# Design review: a nanobody against an Erythrobacteraceae peptidase domain

The target was a Peptidase S24/S26A/S26B/S26C domain-containing protein from Erythrobacteraceae.

Target sequence, possibly a single domain: MIGYKIAMIRDKSMEPRLPKGSLVLFKSKVRPKRGDTVLALHPEIGKVVQRVTAVGRKGGVHLSAECKRGDEAQSVGRVEPADVLGVMVRRLV

Starting nanobody, numbered sequentially along the chain: QVQLVESGGGLVQAGGSLRLSCAASGRPLSLYEVGWFRQAPGKERDIVAAIGSGAAPRYYADSVKGRFTISRDNAKNTVYLQMNSLKPEDTAVYYCNAEGSPGNPPRPGDSWGQGTQVTVSS

Computed backbone of the complex, before any changes:
Amino acid sequence: MIGYKIAMIRDKSMEPRLPKGSLVLFKSKVRPKRGDTVLALHPEIGKVVQRVTAVGRKGGVHLSAECKRGDEAQSVGRVEPADVLGVMVRRLV
Amino acid sequence: QVQLVESGGGLVQAGGSLRLSCAASGRPLSLYEVGWFRQAPGKERDIVAAIGSGAAPRYYADSVKGRFTISRDNAKNTVYLQMNSLKPEDTAVYYCNAEGSPGNPPRPGDSWGQGTQVTVSS
Repeated sequence: MIGYKIAMIRDKSMEPRLPKGSLVLFKSKVRPKRGDTVLALHPEIGKVVQRVTAVGRKGGVHLSAECKRGDEAQSVGRVEPADVLGVMVRRLV
Repeated sequence: QVQLVESGGGLVQAGGSLRLSCAASGRPLSLYEVGWFRQAPGKERDIVAAIGSGAAPRYYADSVKGRFTISRDNAKNTVYLQMNSLKPEDTAVYYCNAEGSPGNPPRPGDSWGQGTQVTVSS
């Protein structure tokens, strides 16, 4: 069964589209594709929300920030497929 | 992981009110984004309301804005859905869901409980 996850945006990496403090709905158990926005677990940062720029042949998912501002523009890079927790459905607030 | 139990459903006439509770054990619910979802027979599960960790933000589906209020009581480790001006269209099984735990990522396959039935008669 496809599940849902809700996450609050906790940084400015996805501004202006997803401002810090937004609530976003994600659908779990869906394979991420280039262009998707995903909720993922980064081993050092924890939960992150960023855009998929590429999916490698072994399933590695490459994430980048959308924000062009300095301190909040850091892309988290590659995460394992198992660490993608969900694919964005829509912004709730 | 956090365990959630929904309660407070029942049969009510149109125009009436109910308060649903989402009580948590195992972990402080204040650390989680929490959502209320509902599923009518033959329909897919839809989001009804959500509250961020901490005090804000709050979301309501258009069909319930102005009638439903989501709130959090951290001392009781509970999230509530106050439902006023109920309509027959609100008839559904209501479920709450909390995402992940602090420092530990959520895993695919989170279970949904049995929920709590709300039936609004005309």

All structures and binding effects here were predicted by computation, not measured.

Round 1. Binder proline 57 was changed to histidine and tyrosine 59 to isoleucine, both in CDR2. The proline had packed against target Leu23 and Val93, while the tyrosine had hydrogen-bonded to target Arg90 and rested on Leu92 and Val93. Predicted affinity decreased sharply, and the complex could not be modelled reliably. Losing the tyrosine's ring and hydroxyl was a plausible cause, though the histidine could also have contributed.

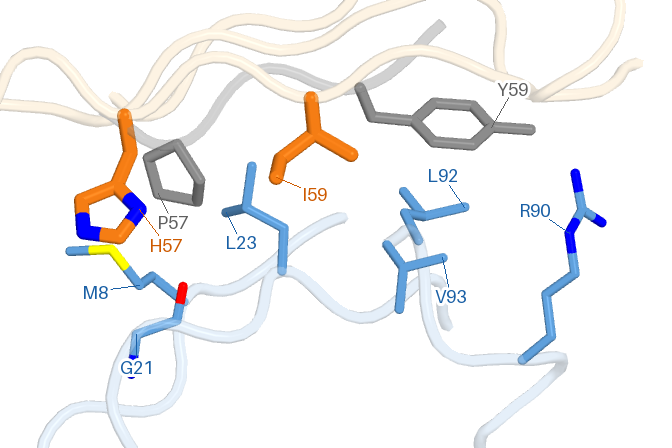
Proline 57 to histidine and tyrosine 59 to isoleucine near target Leu23, Arg90, Leu92 and Val93, with old side chains gray, new ones orange and target residues blue. These views use one predicted model apiece and draw its polar contacts as dashes; the text follows the consensus of the predictions, so the two can differ.

Round 2. The starting design next took glutamate 33 to valine in CDR1 and alanine 50 to isoleucine in CDR2. The glutamate had contacted target Ile6, Ala7 and Met8 and formed a salt bridge with Arg10; the alanine had grazed Ile6, Leu23 and Leu92. The modelled interaction got weaker. Valine lacked the salt bridge, and although isoleucine reached target Ile6 and Leu23, the pose shifted and binder framework residues Phe37 and Ile47 left Ile6. Either lost charge or added bulk could explain this.

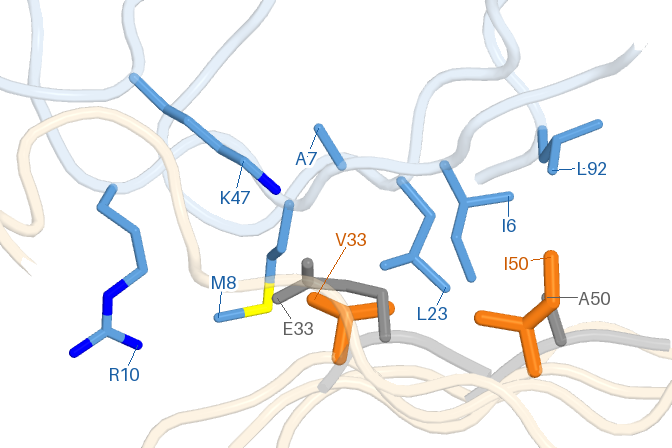
Glutamate 33 to valine and alanine 50 to isoleucine, with target Ile6, Met8, Arg10 and Leu23.

Round 3. Binder glycine 35, which skimmed target Ile6, was changed to valine, and proline 106, which lay against target Leu85, to tyrosine. Predicted affinity decreased. The tyrosine found no lasting partner. The valine touched target Ile6, but binder Phe37 and Ile47 lost that contact, suggesting that it displaced existing packing.

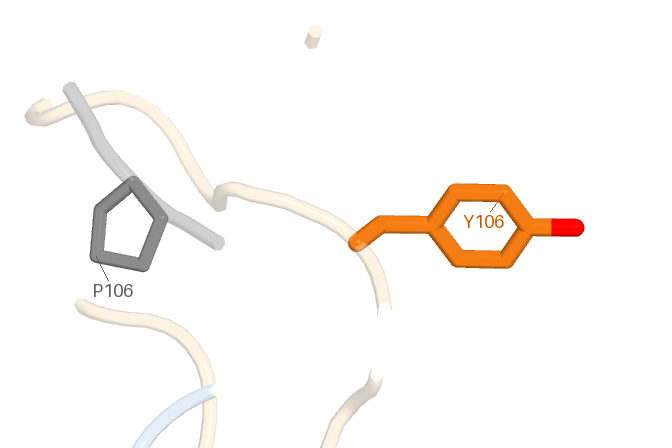
Proline 106 to tyrosine, with the old binder overlaid on the new pose.

Round 4. Binder proline 57, beside target Leu23 and Val93, was changed to leucine, and arginine 58, only brushing Val93, to lysine. The modelled interaction was about as strong as before. Leucine retained only Val93, but binder Glu33 picked up target Leu23, perhaps compensating. Lysine remained peripheral, and the starting design was kept.

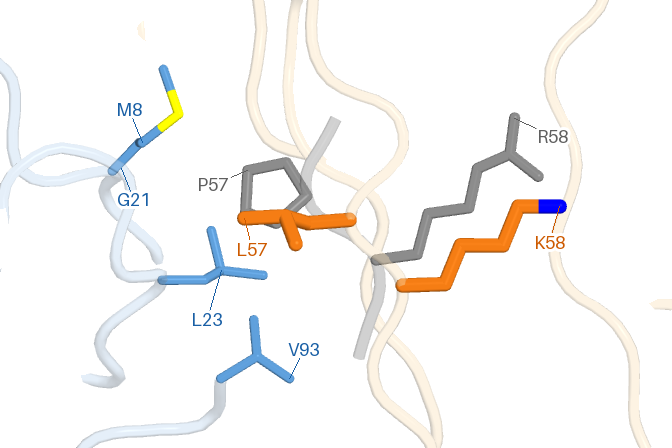
Proline 57 to leucine and arginine 58 to lysine, near target Leu23 and Val93.

Round 5. Binder arginine 58 was changed to phenylalanine and glycine 109, in CDR3, to tryptophan. They had made only glancing contact with target Val93 and Lys29, respectively. Predicted affinity fell steeply, and no dependable binding pose emerged. Either ring might have crowded the interface, or the loop might have needed glycine's flexibility.

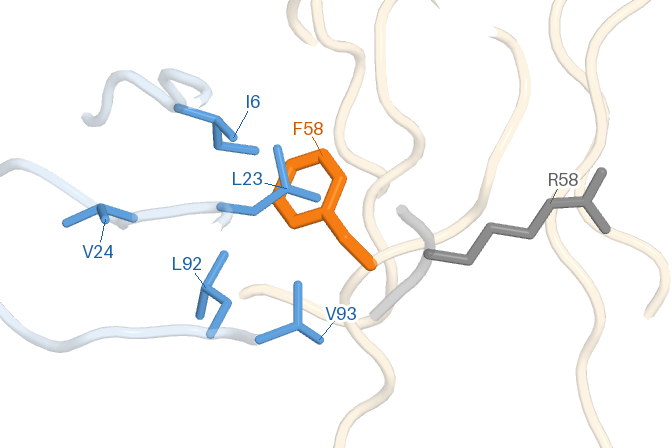
Arginine 58 to phenylalanine, overlaid on the earlier design's pose near target Leu23, Leu92 and Val93.

Round 6. In CDR3, glutamate 99 was changed to threonine and asparagine 104 to glycine. The glutamate had packed against target Lys5 and Ile6 and formed a salt bridge with Lys5; the asparagine had no persistent contact. Predicted affinity was essentially unchanged, so neither change was kept. Threonine preserved the packing and hydrogen-bonded to the target's Ile6 backbone, which may have offset the lost salt bridge.

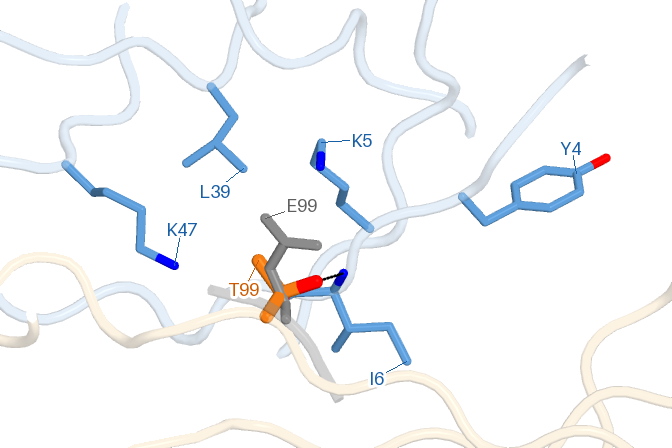
Glutamate 99 to threonine, with target Lys5, Ile6 and Lys47.

Round 7. Binder proline 57, against target Leu23 and Val93, was changed to arginine, and arginine 58, at the edge of Val93, to glycine. The modelled interaction held level, leaving the starting design in place. Arg57 made no regular contact and Gly58 still only grazed the target, so neither original side chain seemed essential.

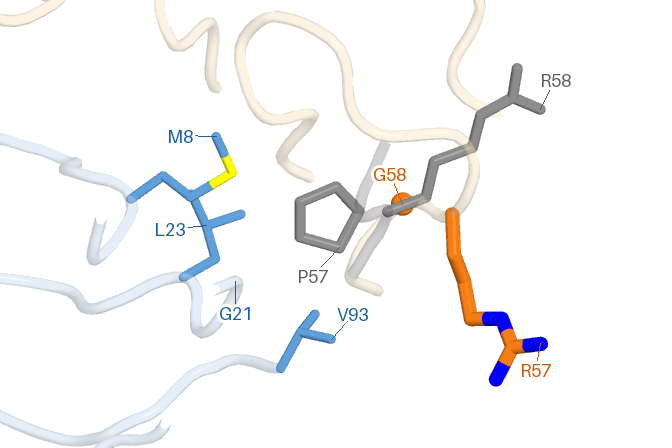
Proline 57 to arginine and arginine 58 to glycine, near target Leu23 and Val93.

Round 8. The only change was binder alanine 50 to proline, at a position lightly touching target Ile6, Leu23 and Leu92. Predicted affinity decreased greatly, and the binder could not be placed with confidence. Proline constrains the backbone and lacks an amide hydrogen, so it probably disturbed the strand at this closely fitted spot.

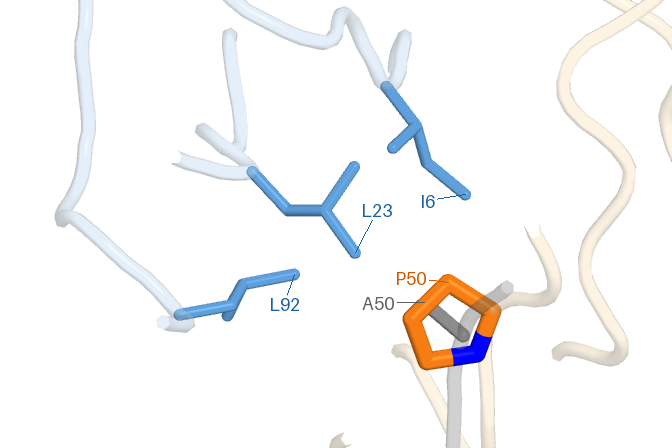
Alanine 50 to proline, facing target Ile6, Leu23 and Leu92.

Round 9. Proline 105, a CDR3 residue resting on target Leu41, was changed to glycine. The modelled interaction got stronger, and this became the best design so far. Glycine made no consistent contact, but binder Ala50 now packed against target Ile6. A more flexible loop may have let the binder settle better, although the contacts did not establish this.

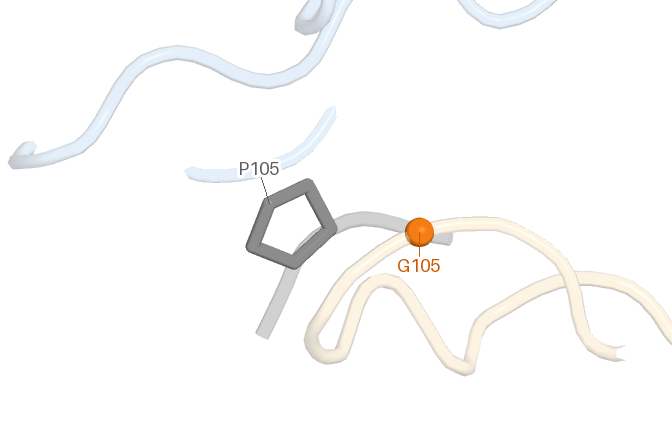
Proline 105 to glycine, with the old binder overlaid on the new pose.

Round 10. With Gly105 in place, binder serine 53 was changed to glycine and glutamate 99 to threonine. The serine had hydrogen-bonded to target Arg10, and the glutamate had paired with Lys5. Predicted affinity stayed about the same, and neither change was adopted. Gly53 lost the hydrogen bond, while Thr99 again bonded to the target's Ile6 backbone, suggesting that neither original polar contact was indispensable.

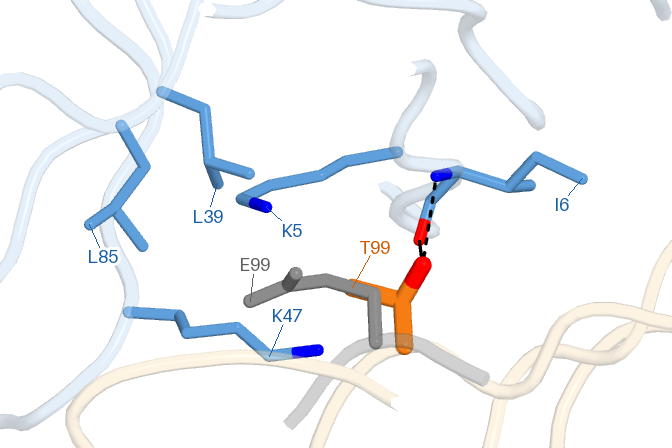
Glutamate 99 to threonine, with target Lys5, Ile6, Leu39 and Lys47.

Round 11. Binder glycine 35, just reaching target Ile6, was changed to isoleucine, and tyrosine 59, which engaged target Arg90, Leu92 and Val93, to histidine. The modelled interaction became much weaker. Histidine packed against Leu92 and bonded to its backbone but lost the other two partners. Ile35 met target Ile6 as binder Phe37 and Ile47 left it, echoing round 3 and suggesting too little room for a branched side chain.

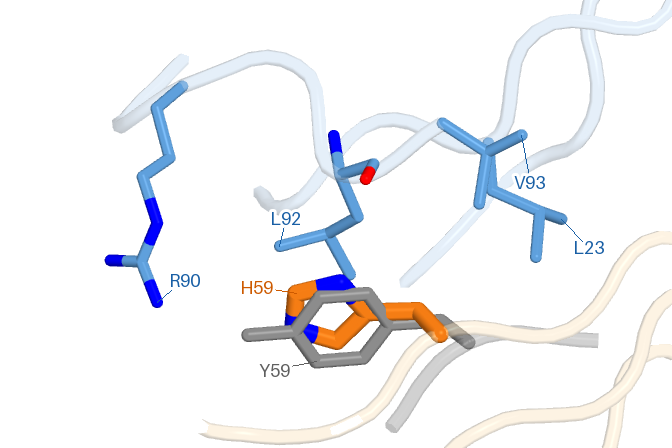
Tyrosine 59 to histidine, with target Arg90, Leu92 and Val93.

Round 12. Binder alanine 50, now packed against target Ile6, was changed to tyrosine. There was a large decrease in predicted affinity. The ring contacted target Ile6 and Leu23, and new polar contacts formed through the framework, but binder Glu33 lost its packing on target Ile6, Ala7 and Met8. The extra bulk probably pushed the binder out of position.

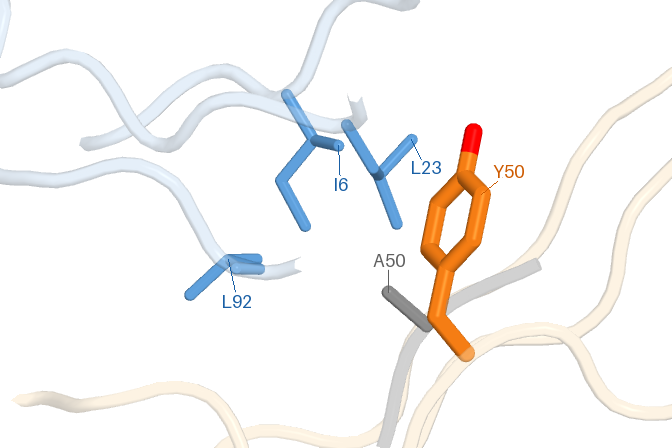
Alanine 50 to tyrosine, facing target Ile6, Leu23 and Leu92.

Round 13. Binder proline 57, against target Leu23 and Val93, was changed to threonine, and proline 108, which had no stable contact, to valine. Predicted affinity increased greatly, and both changes joined Gly105 in the best design so far. Threonine kept both partners and added target Met8. Val108 stayed off the target, but binder Ser101 gained a hydrogen bond to target Arg10 and Pro102 reached Ala7. Better CDR2 packing, a relaxed CDR3 or both could have been responsible.

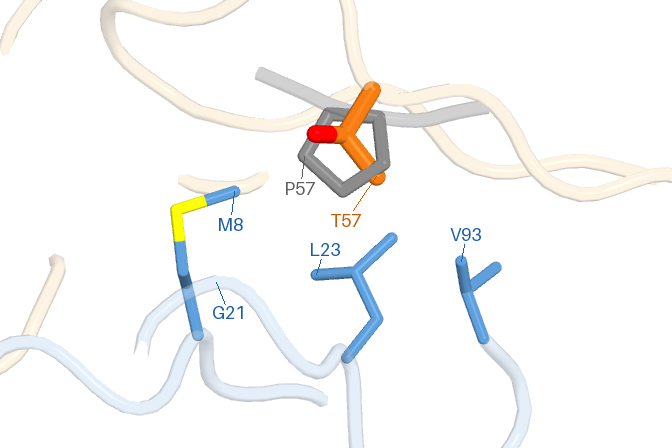
Proline 57 to threonine, with target Met8, Gly21, Leu23 and Val93.

Round 14. Binder glycine 100, whose backbone hydrogen-bonded to target Lys47, was changed to methionine, and aspartate 110, salt-bridged to target Lys5, to asparagine. The modelled interaction got far weaker. Methionine kept the backbone bond, and asparagine hydrogen-bonded to target Lys5 and the Tyr4 backbone. Neutral bonds may have been a poor substitute for the charge pair, or methionine may have strained the loop.

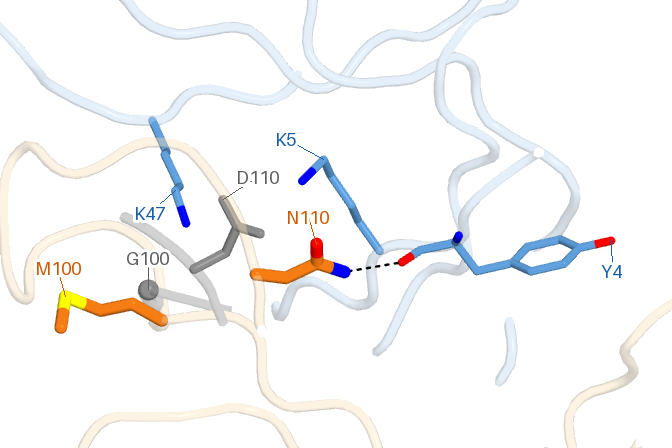
Glycine 100 to methionine and aspartate 110 to asparagine, with target Tyr4, Lys5 and Lys47.

Round 15. Binder glutamate 33 was changed to aspartate and proline 102 to leucine. The glutamate had contacted target Ile6, Ala7 and Met8 and bonded to the Met8 backbone; the proline had touched Ala7 and Lys47. Predicted affinity increased, and both changes entered the best design so far. Aspartate kept the backbone bond, while leucine extended its packing to target Ile9, Val48 and Val49. Binder Asp110 also gained a salt bridge to target Lys47, though two hydrogen bonds elsewhere were lost. Filling the hydrophobic patch was a plausible reason, but neither change was tested alone.

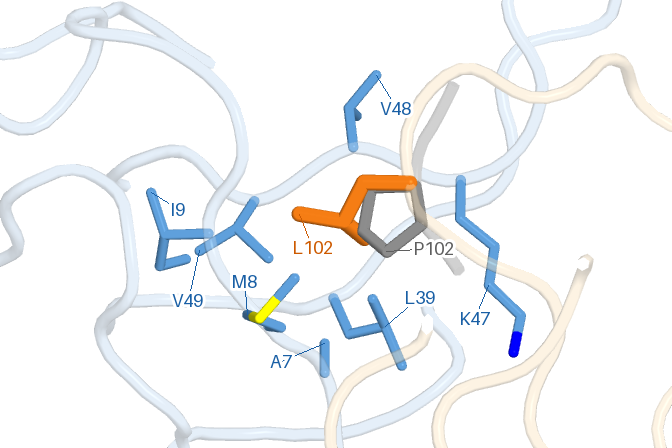
Proline 102 to leucine, among target Ala7, Ile9, Lys47, Val48 and Val49.

Round 16. Binder arginine 58, still marginal to target Val93, was changed to lysine. The modelled interaction hardly moved, and arginine was retained. Lysine had the same charge and faint contact, consistent with a position contributing little directly.

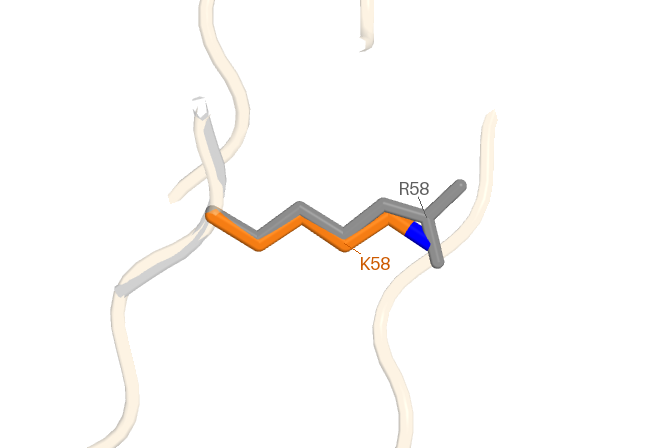
Arginine 58 to lysine, with no target residue near enough to be drawn.

Round 17. Binder glutamate 99 was changed to methionine and glycine 100 to aspartate. The glutamate had formed salt bridges with target Lys5 and Lys47, and the glycine a backbone hydrogen bond with Lys47. Predicted affinity dropped markedly. Methionine preserved packing, but all three polar contacts disappeared and binder Leu102 lost target Val48. Unlike threonine earlier, methionine offered no replacement hydrogen bond, and a side chain at 100 may have distorted the loop.

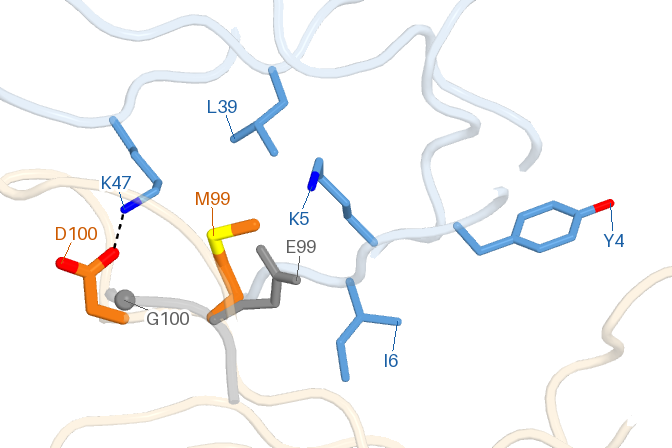
Glutamate 99 to methionine and glycine 100 to aspartate, with target Lys5, Ile6 and Lys47.

Round 18. Binder leucine 102, nestled among target Ala7, Ile9, Lys47, Val48 and Val49, was changed to phenylalanine. The modelled interaction weakened greatly. The ring held none of those contacts, and binder Gly105 lost a backbone hydrogen bond to target Ile45. The patch apparently accommodated leucine but not a larger, rigid ring.

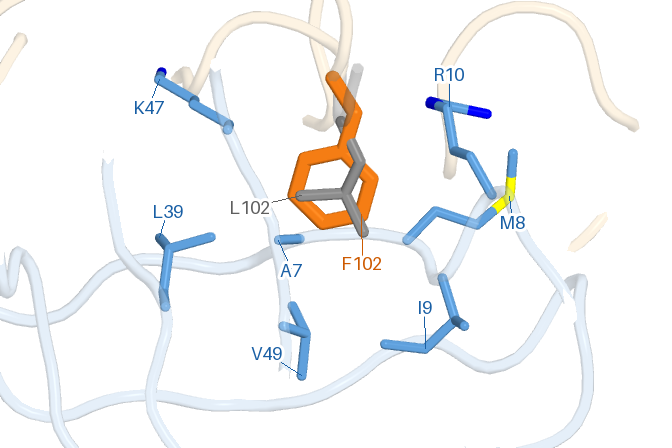
Leucine 102 to phenylalanine, near target Ala7, Ile9, Lys47 and Val49.

The best design overall came from round 15 and carried Asp33, Thr57, Leu102, Gly105 and Val108. Its interface was modelled with confidence, and its predicted affinity was far higher than at the start.

Final sequence: QVQLVESGGGLVQAGGSLRLSCAASGRPLSLYDVGWFRQAPGKERDIVAAIGSGAATRYYADSVKGRFTISRDNAKNTVYLQMNSLKPEDTAVYYCNAEGSLGNGPRVGDSWGQGTQVTVSS

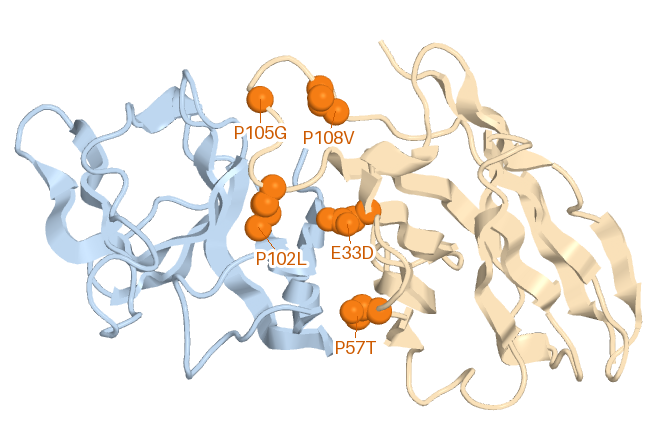
The final complex, with the target pale blue, the binder pale orange and side chains differing from the start shown as orange spheres.

The predictions favored a CDR3 with leucine at 102 in the target's Ala7, Ile9, Val48 and Val49 patch, and glycines at 100, 103 and 105 making backbone hydrogen bonds to target Lys47 and Ile45. Binder Glu99 and Asp110 complemented target Lys5 and Lys47, although threonine was tolerated at 99 in earlier designs. Binder Asp33 and Thr57 supplied short polar side chains for the target backbone at Met8 and Gly21. Binder Phe37, Ile47 and Tyr59 provided aromatic and aliphatic cover for target Tyr4, Leu25, Leu92 and Val93.

The predictions disfavored proline or tyrosine at binder position 50 and phenylalanine at 102. Designs that enlarged Gly35, Gly100 or Gly109, or replaced Tyr59 or Asp110, also fared worse, though always alongside a second change. Overall, the models favored small residues facing target Ile6 and fewer prolines in CDR3, provided the existing packing was preserved.